# Tuning a helical minibinder against a bacterial DUF2695 protein

The starting design is a 63-residue minibinder that lays two helices against its target, a bacterial DUF2695 domain-containing protein.

Target: MDKARKKELLKDYKAKEKQNFQDSLPMDEELFWNLFDYVDEKLEANDGCDHSLTFTREFLETQKVDVESVLDWIINEGGGCDCEVLYNVEERFEEYR

Starting binder: QNIIHIIYQIGWRIRRRIMSIIRHRVFRRLKPRIREILQKIVRRLLRRIFRKIMRRIIRRILQ

Predicted complex (target, then binder):
Amino acid sequence: MDKARKKELLKDYKAKEKQNFQDSLPMDEELFWNLFDYVDEKLEANDGCDHSLTFTREFLETQKVDVESVLDWIINEGGGCDCEVLYNVEERFEEYR
Amino acid sequence: QNIIHIIYQIGWRIRRRIMSIIRHRVFRRLKPRIREILQKIVRRLLRRIFRKIMRRIIRRILQ
């Protein structure tokens, strides 16, 4: 396989993976970025995490989304508490920027 | 896990201190709408930087 063909295949693969990720999301990607901002601000205001998804759930309940479906997705992606939402779940979105 | 969570808290406390300094020296002189926008940008940047640093530290501890 020549160099030009290999580069094209990698580009196509990455584009397909990004699209698959976006299609799999349980809510709009913009809402996830707003969620991450909200959780970060609430953790600052409350001096840390209580080892649960308190602030994540709080944000989702103010949005017109299926809260339990989004929470299940977040937990599956490694977000078992508000700190992990920022360290594990947000990382997935940085991966595809 | 407790040790991973403690490491995240250390990183988070450092970011909070940095934000406090920036708010005092830079943001307080800005109009409220501009302050809000810049604070969002800076918070997102700090999260990205510190996540990379803390993740590297955690990998070294848990390997």

The binder's first helix rests H5, Y8 and W12 against target residues including C83, Y87 and L43. Its second helix points arginines toward the target's acidic D37, D40, E90 and E94. The structures and binding effects described here, however believable, are computed rather than measured.

## R16K

Problem: What is the expected affinity change for the R16K variant?

Solution: None to speak of. On the first helix, lysine reproduces arginine's contact with target E44 and salt bridge to target D47. The starting design remains the running best.

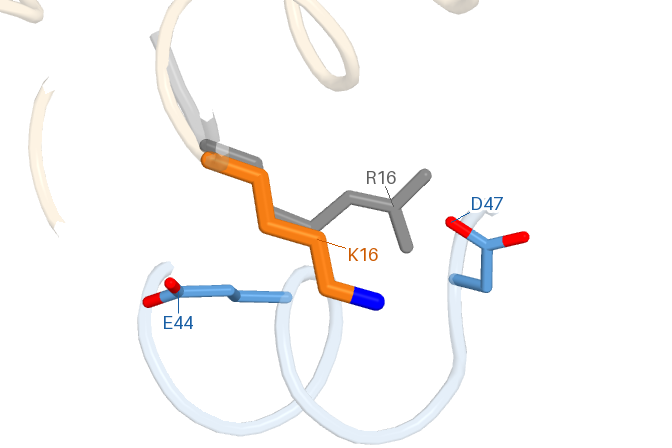
R16K beside target E44 and D47, with the old side chain gray, the new one orange and target residues blue. Throughout, dashed lines are the polar contacts of just the one model drawn; only those that persist from model to model count as bonds in the text.

## R23H, R43N and R55Y

Problem: In which direction does predicted affinity move with R23H, R43N and R55Y?

Solution: Downward. Binder positions 23 and 43 both lose salt bridges to target E44, and 43 also releases target D40. The tyrosine keeps arginine's hydrogen bond to the backbone of target Y87. Lost charge pairing may be responsible, though no substitution is isolated.

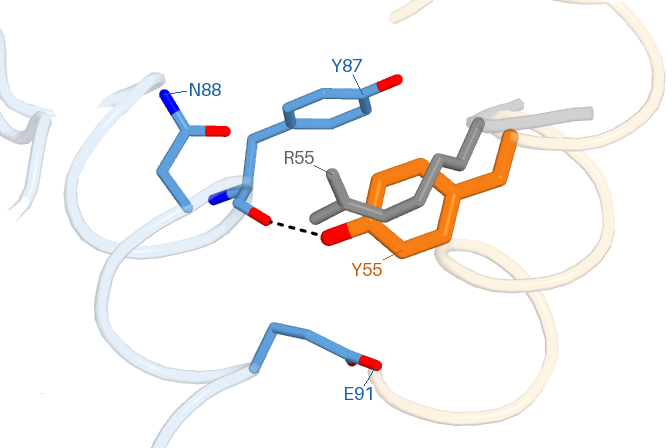
R55Y with target Y87, N88 and E91.

## R51E

Problem: Is the R51E variant modelled to bind more tightly than the running best?

Solution: No, less tightly. This second-helix arginine pairs with target E90, E91 and E94 and hydrogen-bonds to the backbone of target L86. Glutamate forfeits these bonds and probably repels the target's nearby D40 and E90.

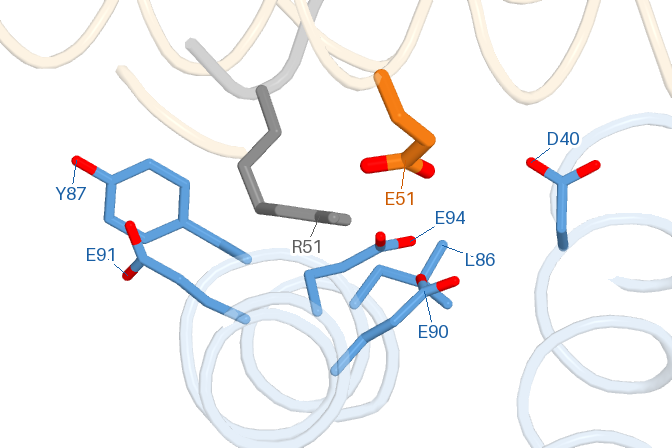
R51E among target D40, L86, E90, E91 and E94.

## G11I, R13K and R47E

Problem: Is the variant with G11I, R13K and R47E predicted to improve on the running best?

Solution: No, it is a large step backward, and the binder can no longer be placed reliably. Binder G11 and R13 have little contact to lose, whereas R47 bridges target D37, D40 and E90. Reversing that charge is the likeliest cause, although the substitutions come together.

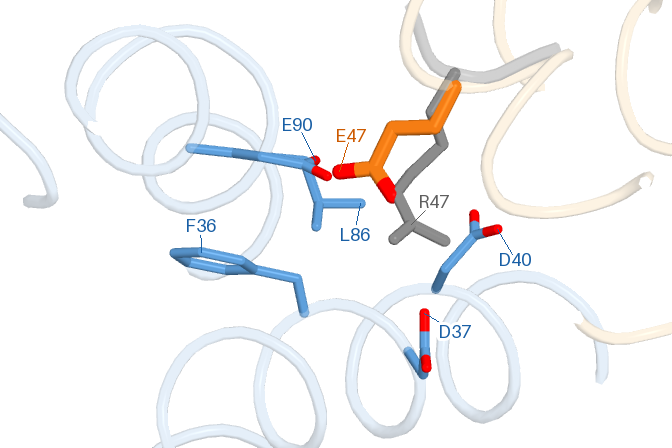
R47E laid onto the earlier design's pose, near target D37, D40 and E90.

## R15H, R43M and F50Y

Problem: If we make R15H, R43M and F50Y, do we lose predicted affinity?

Solution: Yes, it falls. Both arginines form salt bridges to target D40, which histidine and methionine merely graze, while binder position 50 loses a faint contact with target Y87. Removing positive charge opposite an acidic surface plausibly explains the decline.

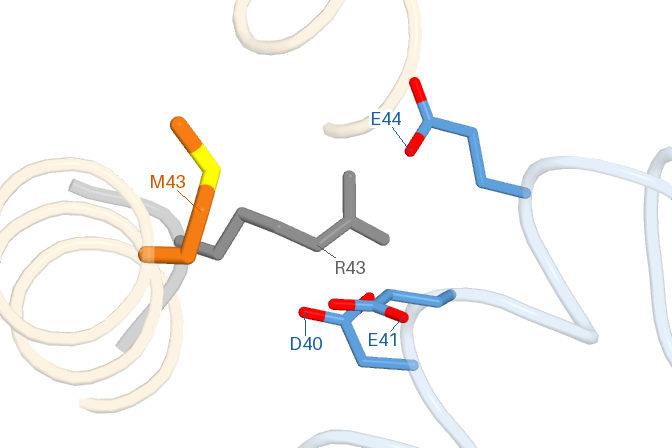
R43M with target D40, E41 and E44.

## R51F

Problem: Might the R51F variant be expected to bind more poorly?

Solution: Yes, poorer binding is expected. Phenylalanine lies against target L86 and Y87 but offers neither arginine's salt bridges nor its hydrogen bond. Alongside R51E, this suggests that avoiding repulsion is not enough: the polar bonds themselves matter.

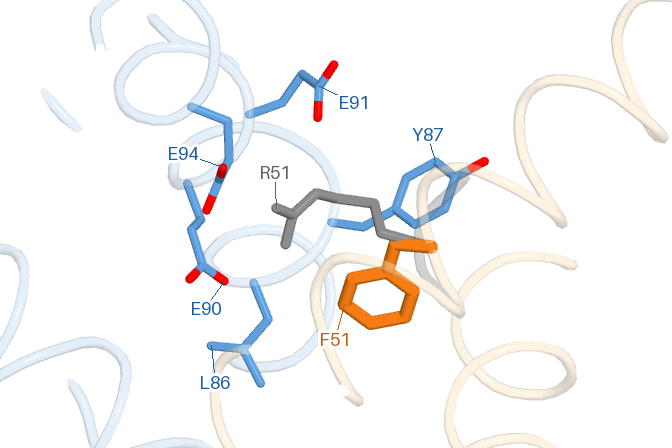
R51F with target L86, Y87, E90, E91 and E94.

## R47V

Problem: What affinity change is expected for the R47V variant?

Solution: A decrease. On the second helix, arginine stretches along target F36 and L86 while pairing with the surrounding carboxylates. Short, neutral valine hardly reaches the target, and the whole binder shifts, so R47 appears to anchor it.

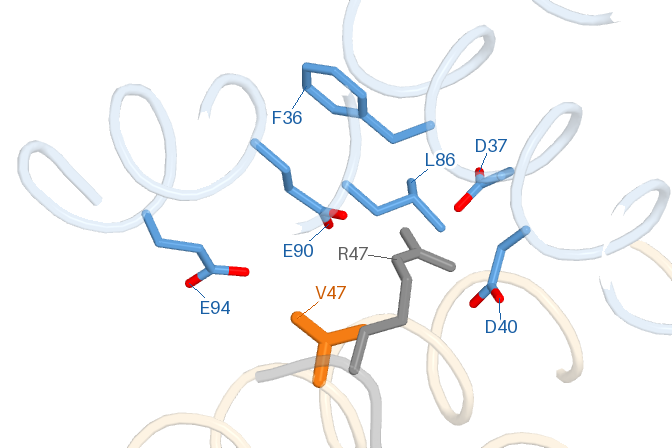
R47V with target F36, D37, D40, L86 and E90.

## Y8F, R43K and R55L

Problem: Which way does computed affinity move with Y8F, R43K and R55L?

Solution: Downward. Phenylalanine keeps contact with target Y87 but loses target C83. Lysine, despite its charge, drops the salt bridges to target D40 and E44, and leucine's side chain cannot hydrogen-bond to the backbone of target Y87. Any of these losses could contribute.

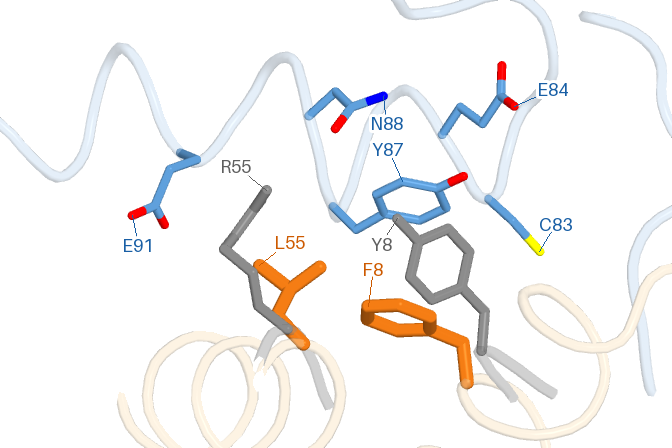
Y8F and R55L with target C83, Y87, N88 and E91.

## W12T

Problem: Is the W12T variant predicted to bind more tightly than the running best?

Solution: Yes, more tightly. The first-helix tryptophan leans on target L43, while threonine only brushes target L43 and Y87. The salt bridge to target E91 passes from binder R51 to R55. These contacts do not clearly explain the gain. W12T is carried forward.

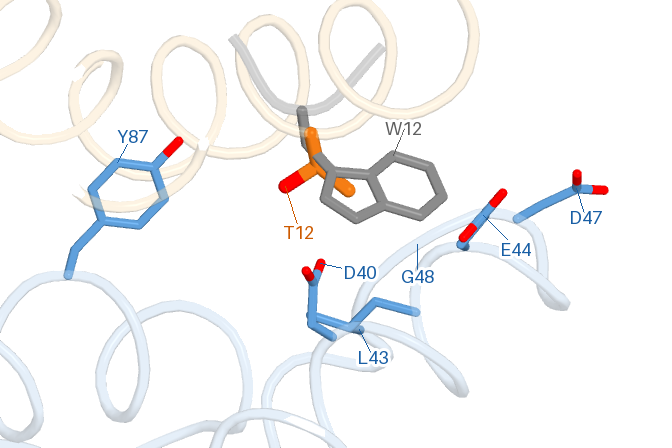
W12T with target D40, L43, E44 and Y87.

## H5F, Q9R and R48M

Problem: Do H5F, Q9R and R48M give a predicted improvement on the running best?

Solution: No, a step backward. Phenylalanine trades target C49 for C81. At binder position 9, a hydrogen bond to the backbone of target C49 gives way to bonds with target D47, and methionine loses a salt bridge to target E94. The new contacts apparently fail to compensate.

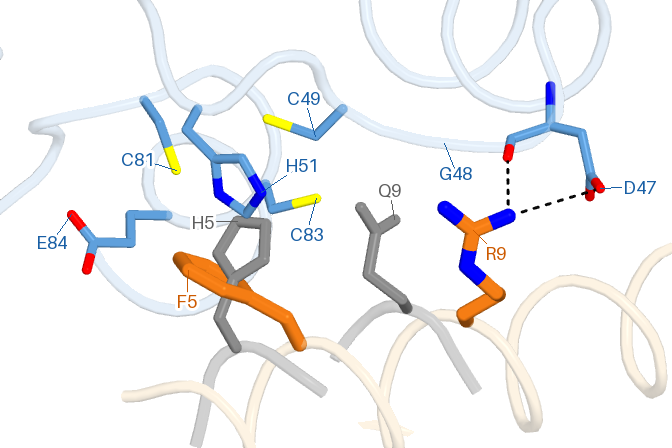
H5F and Q9R with target D47, C49, H51, C81 and C83.

## R55K

Problem: If we make R55K, do we lose modelled affinity?

Solution: No, we gain it. Late in the second helix, lysine preserves arginine's hydrogen bonds to target Y87 and N88 and its salt bridge to target E91. It also settles against target Y87 and E91, suggesting a snugger fit. R55K joins W12T in the running best.

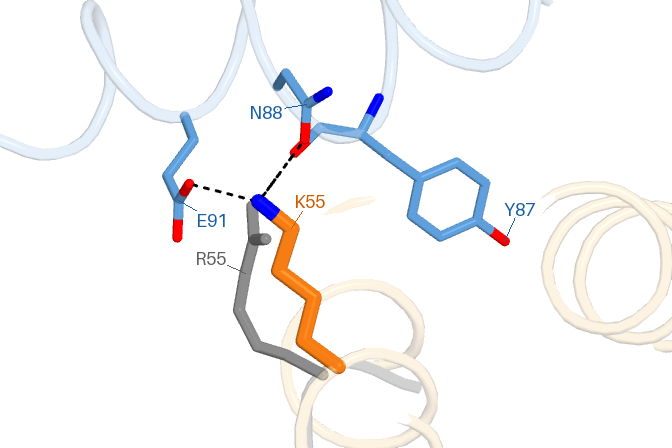
R55K with target Y87, N88 and E91.

## H5Y

Problem: Might the H5Y variant be expected to bind more poorly?

Solution: Yes, weaker binding is expected. Histidine nestles among target C49, H51 and C83, of which tyrosine retains only H51. The smaller ring may fit this site better, consistent with the earlier variant containing H5F.

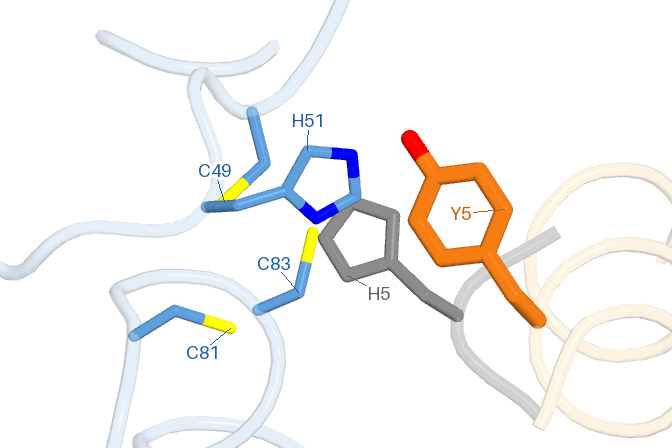
H5Y with target C49, H51, C81 and C83.

## R48E

Problem: What is the expected affinity change for the R48E variant?

Solution: A decrease. Both side chains touch target E94 from the second helix. Glutamate gains a salt bridge to target R97, but repulsion from target E94 probably outweighs it.

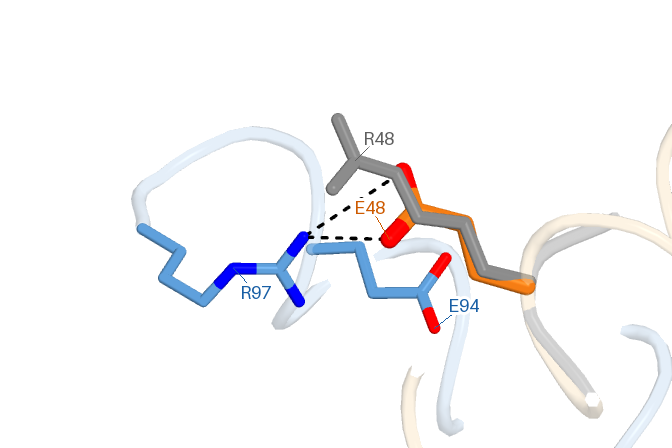
R48E with target E94 and R97.

## M54V

Problem: In which direction does predicted affinity move with M54V?

Solution: Nowhere; it stays about level. Valine touches target Y87 as methionine does, so a smaller hydrophobic group seems sufficient at this second-helix position. The running best is unchanged.

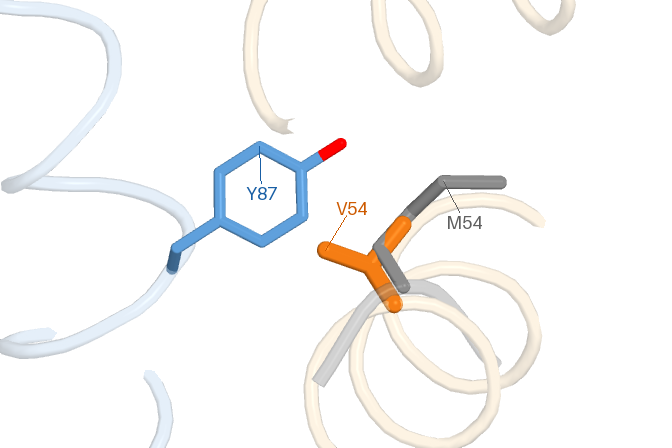
M54V beside target Y87.

## M19L

Problem: Is the M19L variant computed to bind more tightly than the running best?

Solution: No, about as tightly. Either side chain only skims target E44 from the first helix, which suggests a peripheral position. The substitution is not kept.

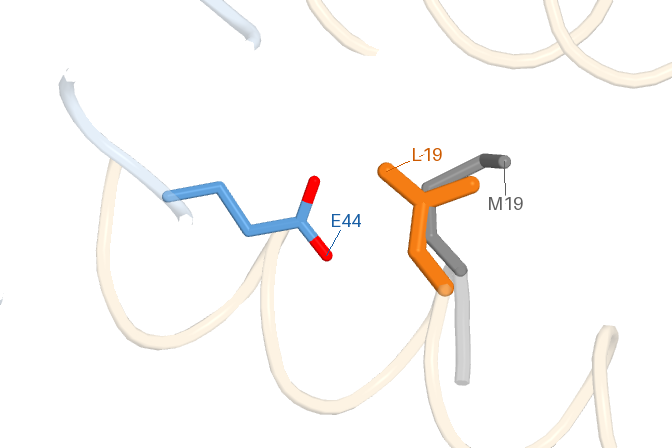
M19L beside target E44.

## G11S, R16K and M54V

Problem: Is the variant with G11S, R16K and M54V predicted to improve on the running best?

Solution: Yes, an improvement. Where glycine scarcely meets target Y87, serine rests against it and forms a hydrogen bond, and binder T12 and R15 gain hydrogen bonds to the same tyrosine. Lysine keeps hold of target E44 but loses target D47, and valine loses touch with target Y87. R16K and M54V each change little alone (R16K on the starting design), so G11S is the probable contributor, though it is never tested separately. All three are kept.

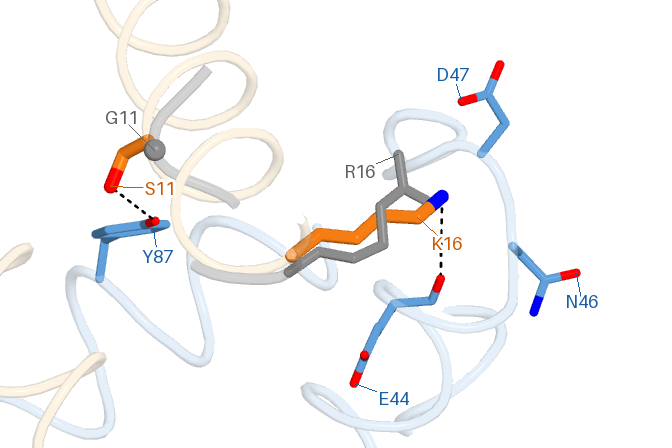
R16K and G11S with target E44, N46, D47 and Y87.

## The design with G11S, W12T, R16K, M54V and R55K

This combination is the overall best, with a confidently modelled interface and far better predicted binding than the starting design.

Final binder: QNIIHIIYQISTRIRKRIMSIIRHRVFRRLKPRIREILQKIVRRLLRRIFRKIVKRIIRRILQ

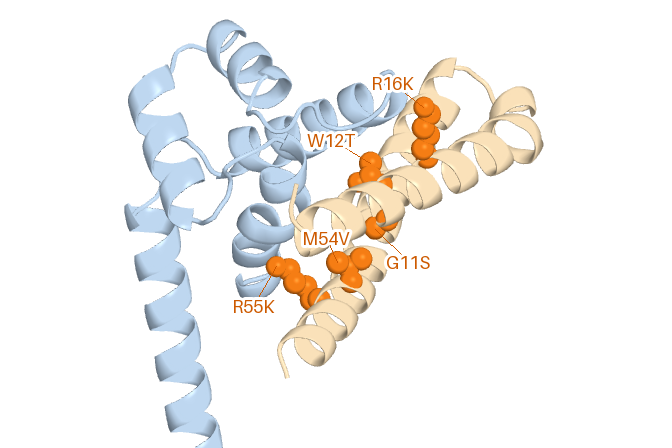
The final complex, with the target pale blue, the binder pale orange and side chains that differ from the start as orange spheres.

## What this target wants

The predictions favor a positively charged face against the target's acidic helices. Binder R47 and R51 have the clearest support, combining reach with salt bridges, while lysine suits position 55. Binder R15, R23 and R43 look worth keeping, though that evidence comes from combined substitutions.

On the binder's first helix, the predictions favor histidine at 5 and small hydroxyl-bearing side chains at 11 and 12, within hydrogen-bonding reach of target Y87, which binder Y8 also contacts. Binder positions 16, 19 and 54 tolerate conservative substitutions. The changes to avoid are acidic residues at 47, 48 or 51, hydrophobic replacements at 47 or 51, and larger rings at 5.